Editing a minibinder against a carboxymuconolactone decarboxylase family protein

The target was a carboxymuconolactone decarboxylase family protein from Devosiaceae, possibly a single domain of it. The site was a surface of helices and loops, and the design facing it was an 87-residue helical minibinder. All structures and binding outcomes here were predicted by computer, not measured.

Target sequence: MTQRMQNPAFAIANVGPALISLGQALGAARTGNIQPKLVLLTHVRTSQLNGCSYCVSFHSREARKAGETEDRLYAVAAFRHSSLFSPAEKVALELTEAVTVVGSGEMVSDALWAEAGRYFTQEELAALLLEIATTNLWNRLNAATRQQFHLKAAAAAA

Starting binder: MSKKLKKLLKKMGKKFVKIYKKYLRKKYGENYDFDGEVAELEKELSKQTSLKDLAAFMLQYFVDNMSDADREVAQEFLDLVEEINKQ

Structure prediction before any mutation:
């Protein structure tokens, strides 16, 4: 299956650089309870929800590089009743679904927000929400235009 | 394609290769043998026939292969893309 067009993120002058700069700033803000492993887990889940095959492949690979296990990646779509995820991780994944899947009613319930405050500071919630929102941006551009993830043949020496 | 454009594409491509080499050395060590990776990048760069296509390729390549670049490498890359866009 061929992509429909060049990635829209890179089709308009100055837009790609701005998106990359935003990603760099968010990466620098990964402190406290907002660690790379948690962020990558939310990226994978966001990508599954948006049906972005490129993004699922890319973020799953990045999560593995960061120490994520296959078993947790296999289970993340069904995280609520799994013992493989901590309460904080489950709240982050609940926020991921709430922000990604637009439904009836308010996006994030008062109950979910209160629960999130038990595990994350306001600054950490800002970082987490920005990570989810920006991943949605990339997911939707990639999925809408059928961007393909191409694994390079692995060099034997990696 | 004009001689001027061909020369400019080559010049900008060489600048990106220099940034990529810096990235690889930082990631894998100063003695890392990057000849294979660089040859593959150079091949793809030579396929680009406009500045717009070159910039888009470089941006996609950065996101796909250099997403863990440190601030120095990322800034040099962004400066190069800005230089291309000003042409």
């Amino acid at each position: 299956m061929t992509q429909r067009m060049q990635n829209p993120a890179f089709a308009i002058a100055n837009v790609g650089p701005a998106l990359i700069s935003l990603g760099q700033a968010l990466g620098a803000a990964r402190t406290g309870n907002i660690q790379p492993k948690l962020v990558l887990l939310t990226h994978v889940r966001t990508s599954q929800l948006n049906g972005c095959s490129y993004c699922v492949s890319f973020h799953s690979r990045e999560a593995r590089k960061a120490g994520e296990t296959e078993d947790r990646l296999y289970a993340v779509a069904a995280f609520r009743h799994s013992s493989l995820f901590s309460p904080a991780e489950k709240v982050a994944l609940e926020l991921t679904e709430a922000v990604t899947v637009v439904g009836s009613g308010e996006m994030v319930s008062d109950a979910l927000w209160a629960e999130a405050g038990r595990y994350f500071t306001q600054e950490e919630l800002a970082a987490l929400l920005l990570e989810i929102a920006t991943t949605n941006l990339w997911n939707r551009l990639n999925a809408a235009t059928r961007q393909q993830f191409h694994l390079k043949a692995a060099a034997a020496a990696a | 394609m004009s001689k001027k454009l061909k020369k400019l594409l080559k010049k900008m491509g060489k600048k990106f290769v220099k940034i990529y080499k810096k990235y690889l050395r930082k990631k894998y060590g100063e003695n890392y043998d990057f000849d294979g990776e660089v040859a593959e990048l150079e091949k793809e760069l030579s396929k680009q026939t406009s500045l717009k296509d070159l910039a888009a390729f470089m941006l996609q390549y950065f996101v796909d292969n250099m997403s863990d670049a440190d601030r120095e490498v990322a800034q040099e890359f962004l400066d190069l893309v800005e230089e291309i866009n000003k042409q």

At the start, the binder's third and fourth helices lay across the target's Phe10, Pro17 and Ile20, with polar contacts to its Tyr54 and Lys152. Each variant was built from, and compared with, the best design so far, called the template.

1. The D64E variant was predicted to be the stronger binder. In the binder's third helix, Asp64 had hydrogen-bonded to the target's Tyr54, and Glu64 did the same. Its extra methylene may have let the carboxylate reach the hydroxyl more comfortably. A like-charge encounter between binder Lys27 and target Lys65 also disappeared. This variant became the template.

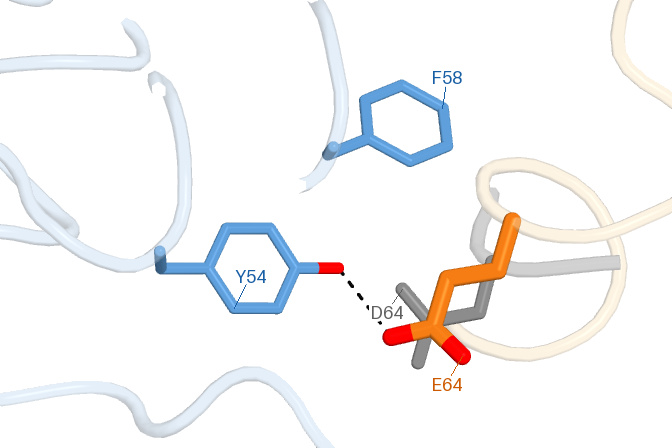
D64E beside the target's Tyr54 and Phe58, with the old side chain gray, the new one orange and target residues blue. These views use one predicted model apiece and draw its polar contacts as dashes; the text goes by what most predictions agree on, which may be fewer bonds.

2. With N85Y, modelled engagement of the target was essentially unchanged. Near the end of the fourth helix, Asn85 had only grazed the target's Ala13 and Asn14, whereas the tyrosine rested against both and reached Pro17. The added contact brought no clear benefit, and the template stayed.

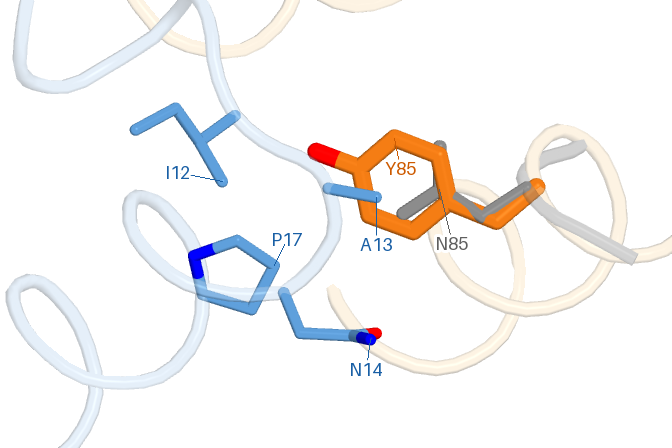
N85Y with target residues Ile12, Ala13, Asn14 and Pro17.

3. Swapped in together, E64F and V81T impaired predicted binding. Phe64 gave up the hydrogen bond to the target's Tyr54 for nonpolar contact with that residue, Phe10, Phe58 and Phe149. Thr81, in the fourth helix, still met target Pro17 but brought a hydroxyl to a nonpolar contact. Binder Ala56 also lost target Gln6. Either edit could have been responsible, and neither was kept.

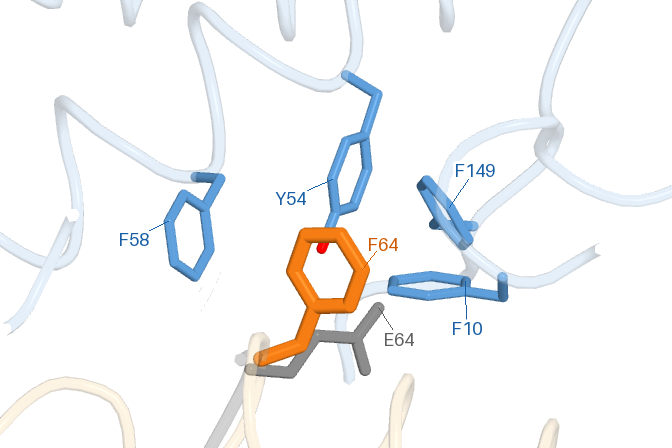
E64F among the target's Phe10, Tyr54, Phe58 and Phe149.

4. The variant with L59S and V81F showed a large loss in computed affinity. In the third helix, Leu59 had covered the target's Phe10, Gly16 and Pro17, but the small serine reached only Phe10. Phe81 found no partner beyond Pro17, and binder Ala56 again slipped off target Gln6. Thinner packing at 59 or crowding at 81 may have contributed, and both edits were dropped.

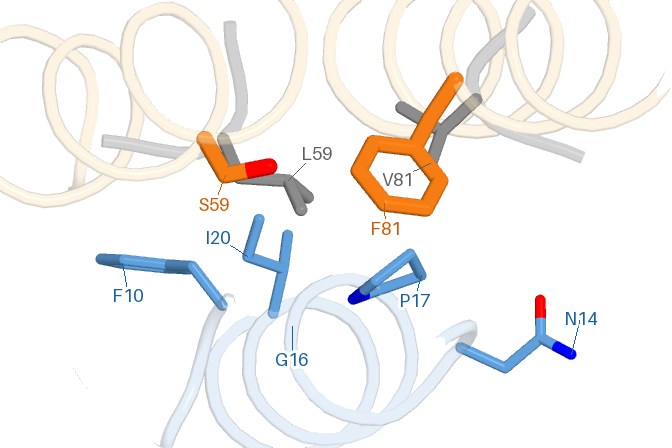
L59S and V81F with target residues Phe10, Asn14, Gly16, Pro17 and Ile20.

5. Carrying Q60M, the binder was expected to hold the target about as well as the template did. Glutamine and methionine both leaned on the target's Phe10 from the third helix. They are similar in length, which probably mattered more to that contact than the polarity of the tip. The edit was not retained.

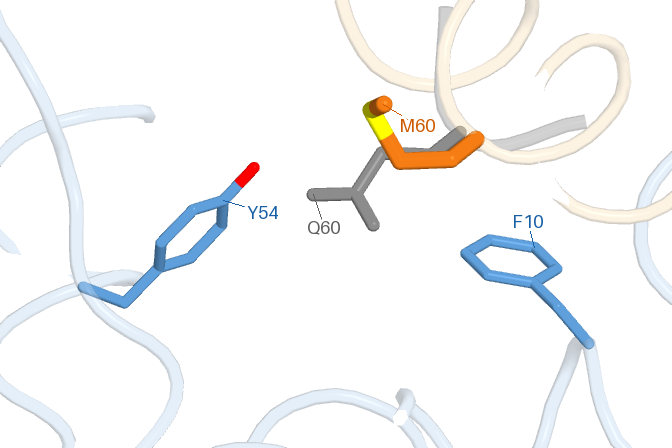
Q60M near the target's Phe10 and Tyr54.

6. The D53N variant came out neither stronger nor weaker in the prediction. This third-helix position only brushed the target's Gln6, before and after. Removing a charge so far toward the rim seemed to matter little, and the template kept Asp53.

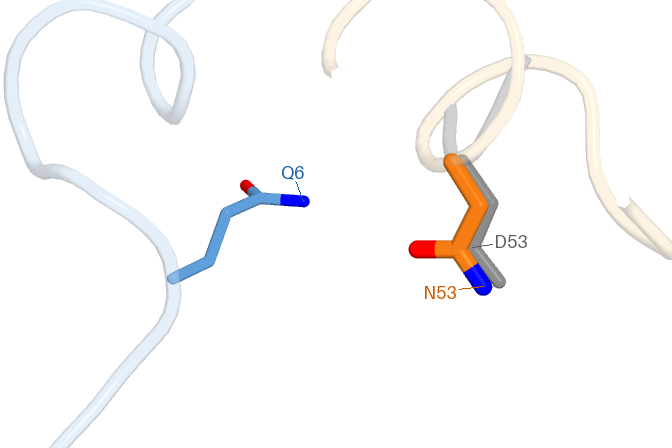
D53N next to the target's Gln6.

7. With E64W, predicted engagement waned. Tryptophan lay against the target's Tyr54, Phe58 and Phe149 but lost the hydrogen bond to Tyr54. Binder Ala69 gained a backbone hydrogen bond to target Gln24, while binder Lys27 moved back near target Lys65. As a lone edit, this suggested that a slim carboxylate suited position 64 better than a bulky ring, despite the aromatic neighbours. Glu64 stayed.

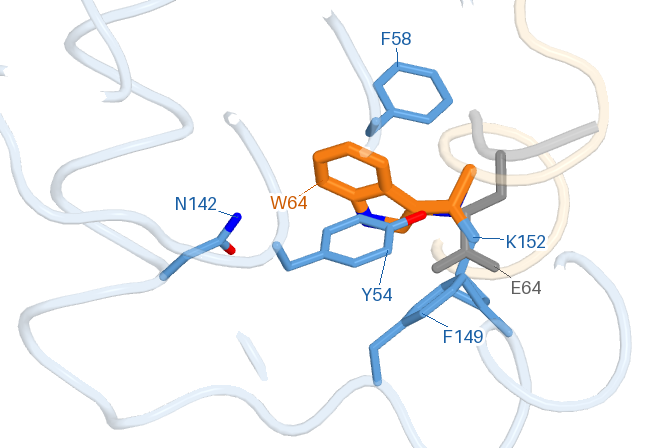
E64W with target residues Tyr54, Phe58, Asn142, Phe149 and Lys152.

8. Introducing N31D did not appreciably alter modelled binding. The position lay in a binder loop, and neither side chain made lasting contact with the target, so the new charge had no evident partner. It was not carried forward.

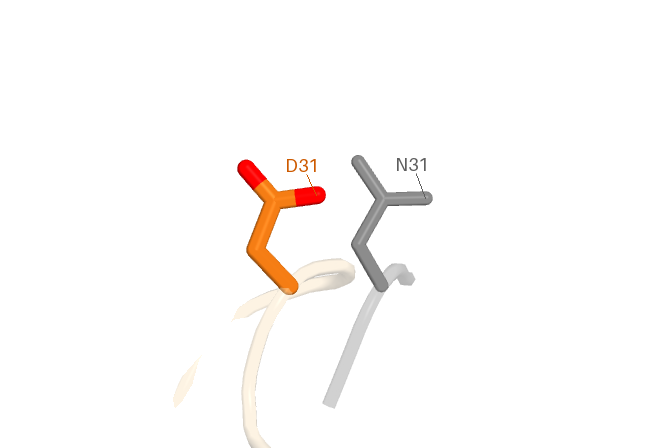
N31D, with no target residue close enough to be drawn.

9. Pairing A56H with Q60V gave a loss in predicted affinity. In the third helix, His56 kept alanine's contact with the target's Gln6 and added Phe10, which Val60 also still touched. Binder Ser67 gained a hydrogen bond to target Glu62, but binder Leu59 lost target Gly16. A larger residue at 56 or a short, branched one at 60 may have disturbed the helix's fit. The pair was discarded.

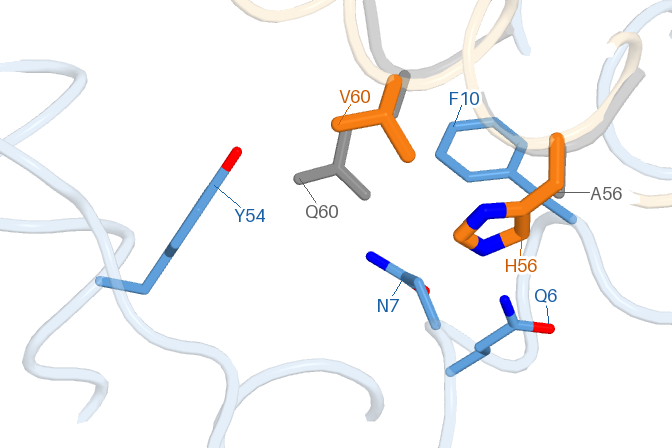
A56H and Q60V with the target's Gln6, Asn7, Phe10 and Tyr54.

10. With K52R and F62M, both in the third helix, the computed interaction was weaker than the template's. Lys52 had skimmed the target's Gln6 and Ala11, and arginine skimmed only Ala11. Met62 met target Ile20, as Phe62 had. A flexible chain may have supported that contact less well than a rigid ring, but the contacts offered no clear explanation. Neither edit was kept.

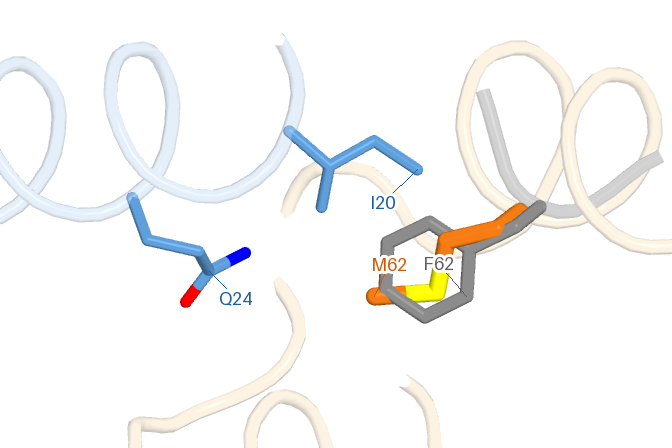
F62M beside the target's Ile20 and Gln24.

11. The variant combining K27E and L59Q was predicted to bind more strongly. In the first helix, Lys27 had made no stable contact in the template, whereas Glu27 formed a salt bridge with the target's Lys65. Gln59 kept target Phe10 and traded Gly16 and Pro17 for Ile20. New hydrogen bonds joined binder Tyr23 to target Lys65, binder Gln60 to target Asn7, and binder Ser67 to target Glu62. Complementary charge was an attractive explanation, though the two edits were not tested separately. Both entered the template.

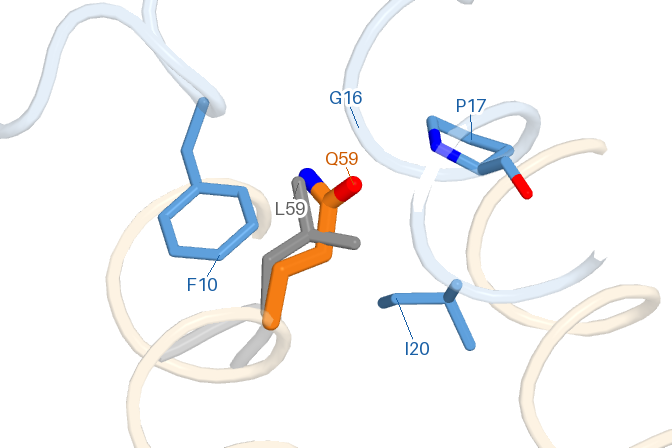
L59Q with target residues Phe10, Gly16, Pro17 and Ile20.

12. With Y28P and R71L, modelled engagement held about level. Tyr28, in the first helix, had made only glancing contact with the target's Lys65, and proline lost it. Position 71, in the fourth helix, had no consistent partner either way. A salt bridge appeared between binder Glu37 and target Lys152 without evident benefit, and the template was unchanged.

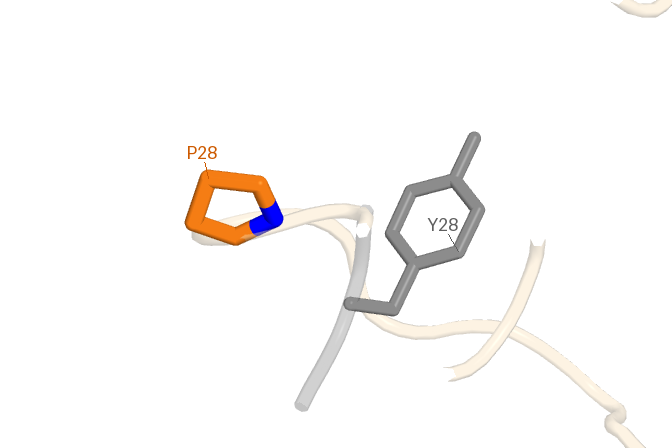
Y28P, with the old binder laid onto the new pose and no target residue near enough to draw.

13. Swapped into the template, L41A left predicted binding much as it was. Neither leucine nor alanine at this second-helix position held any regular contact with the target, which probably explained the tolerance. Binder Asn65 picked up a hydrogen bond to target Lys152, but the variant was not adopted.

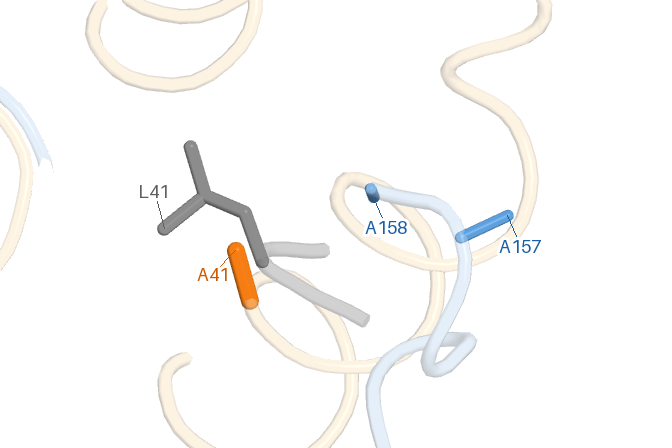
L41A with the target's Ala157 and Ala158.

14. Together, S67Y and N85Y brought a gain in computed affinity. In the loop after the third helix, Tyr67 replaced serine's hydrogen bond to the target's Glu62 with packing against Glu62 and Phe58. Tyr85 settled onto target Ala13, Asn14 and Pro17, which asparagine had only grazed. Binder Glu64 gained contact with target Phe149, while binder Tyr23 lost its bond to target Lys65. Since N85Y alone had been neutral, Tyr67 was the likelier source, but that test used an earlier template and the edits may have cooperated. Both were carried forward.

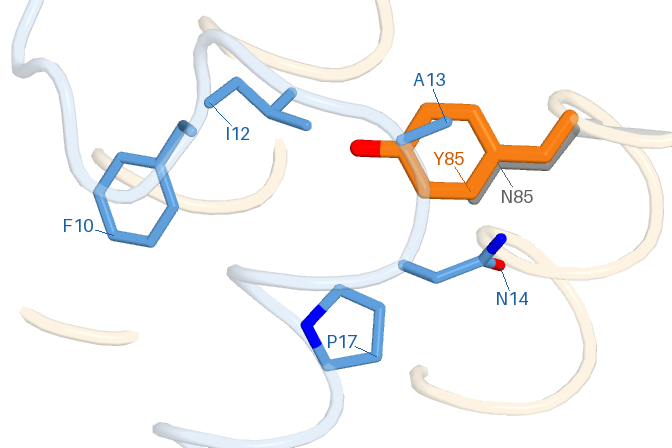
N85Y with target residues Phe10, Ile12, Ala13, Asn14 and Pro17.

15. Carrying E37M, the binder roughly matched the template in predicted strength. Glu37, in the second helix, had rested on the target's Ala154, and methionine hardly reached it. Binder Glu64 also lost its hydrogen bond to target Tyr54, suggesting that this bond alone did not account for glutamate's value there. The template kept Glu37.

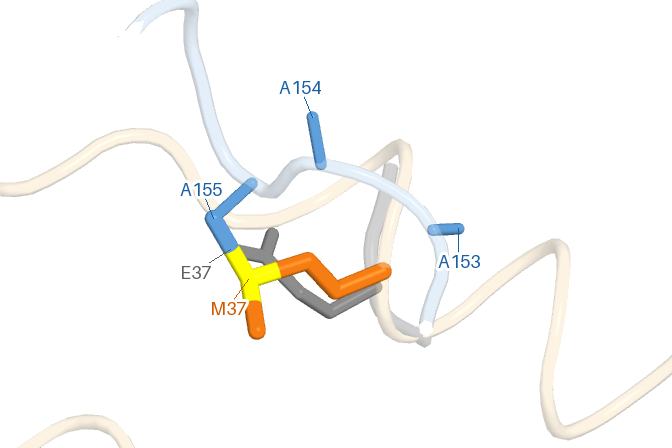
E37M beside the target's Ala153, Ala154 and Ala155.

16. The variant with Q59I and E64H was predicted to be a far weaker binder. Ile59 touched the target's Phe10, Gly16 and Pro17, as leucine once had, and let go of Ile20. His64 kept target Phe149 but lost Tyr54 altogether. Binder Gln60 lost its hydrogen bonds to target Asn7 and Tyr54, and binder Ala56 left target Phe10. New contacts from binder Val63, Phe77 and Tyr85, to target Trp138, Ile20 and the Asn14 backbone respectively, did not compensate. The third helix seemed to have shifted, though neither edit could be singled out. Both were dropped.

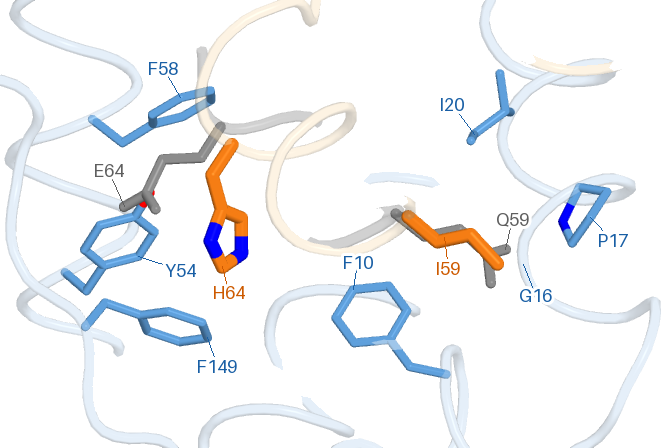
Q59I and E64H with target residues including Phe10, Pro17, Ile20, Tyr54 and Phe149.

The best design overall was variant 14, carrying K27E, L59Q, D64E, S67Y and N85Y. It was predicted to bind far better than the starting design, with a confidently modelled interface.

Final binder: MSKKLKKLLKKMGKKFVKIYKKYLRKEYGENYDFDGEVAELEKELSKQTSLKDLAAFMQQYFVENMYDADREVAQEFLDLVEEIYKQ

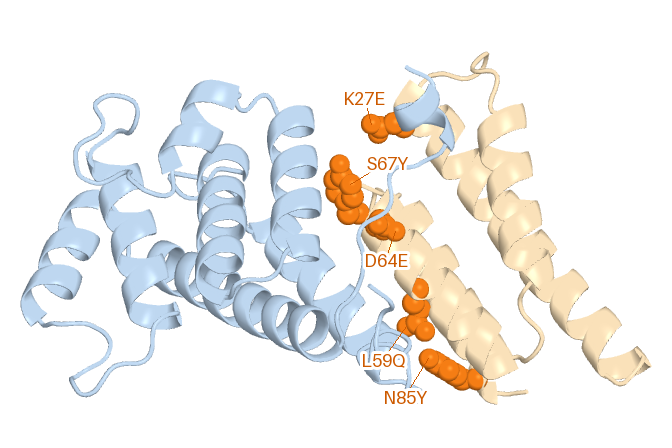
The final complex, with the target pale blue, the binder pale orange and side chains that differ from the start as orange spheres.

For this target, the predictions favored a largely nonpolar centre. Binder Ala56, Phe62, Val63, Leu78 and Val81 covered the target's Phe10, Pro17 and Ile20, helped by glutamines at 59 and 60, the latter also hydrogen-bonding to target Asn7 and Tyr54. Around that centre they favored glutamate at 64 facing target Tyr54, and acidic side chains, binder Glu27 and Asp68, facing target Lys65. Tyrosines at 67 and 85 were favored as a pair, the first against target Phe58 and the second along target Ala13, Asn14 and Pro17.

The clearest thing to avoid was a ring at binder position 64, since every variant with one was predicted to bind less well. Serine or isoleucine at 59, threonine or phenylalanine at 81, methionine at 62, and histidine at 56 with valine at 60 also deserved caution, although each appeared only in paired edits. Edits at peripheral binder positions 28, 31, 37, 41, 53 and 71 made little predicted difference.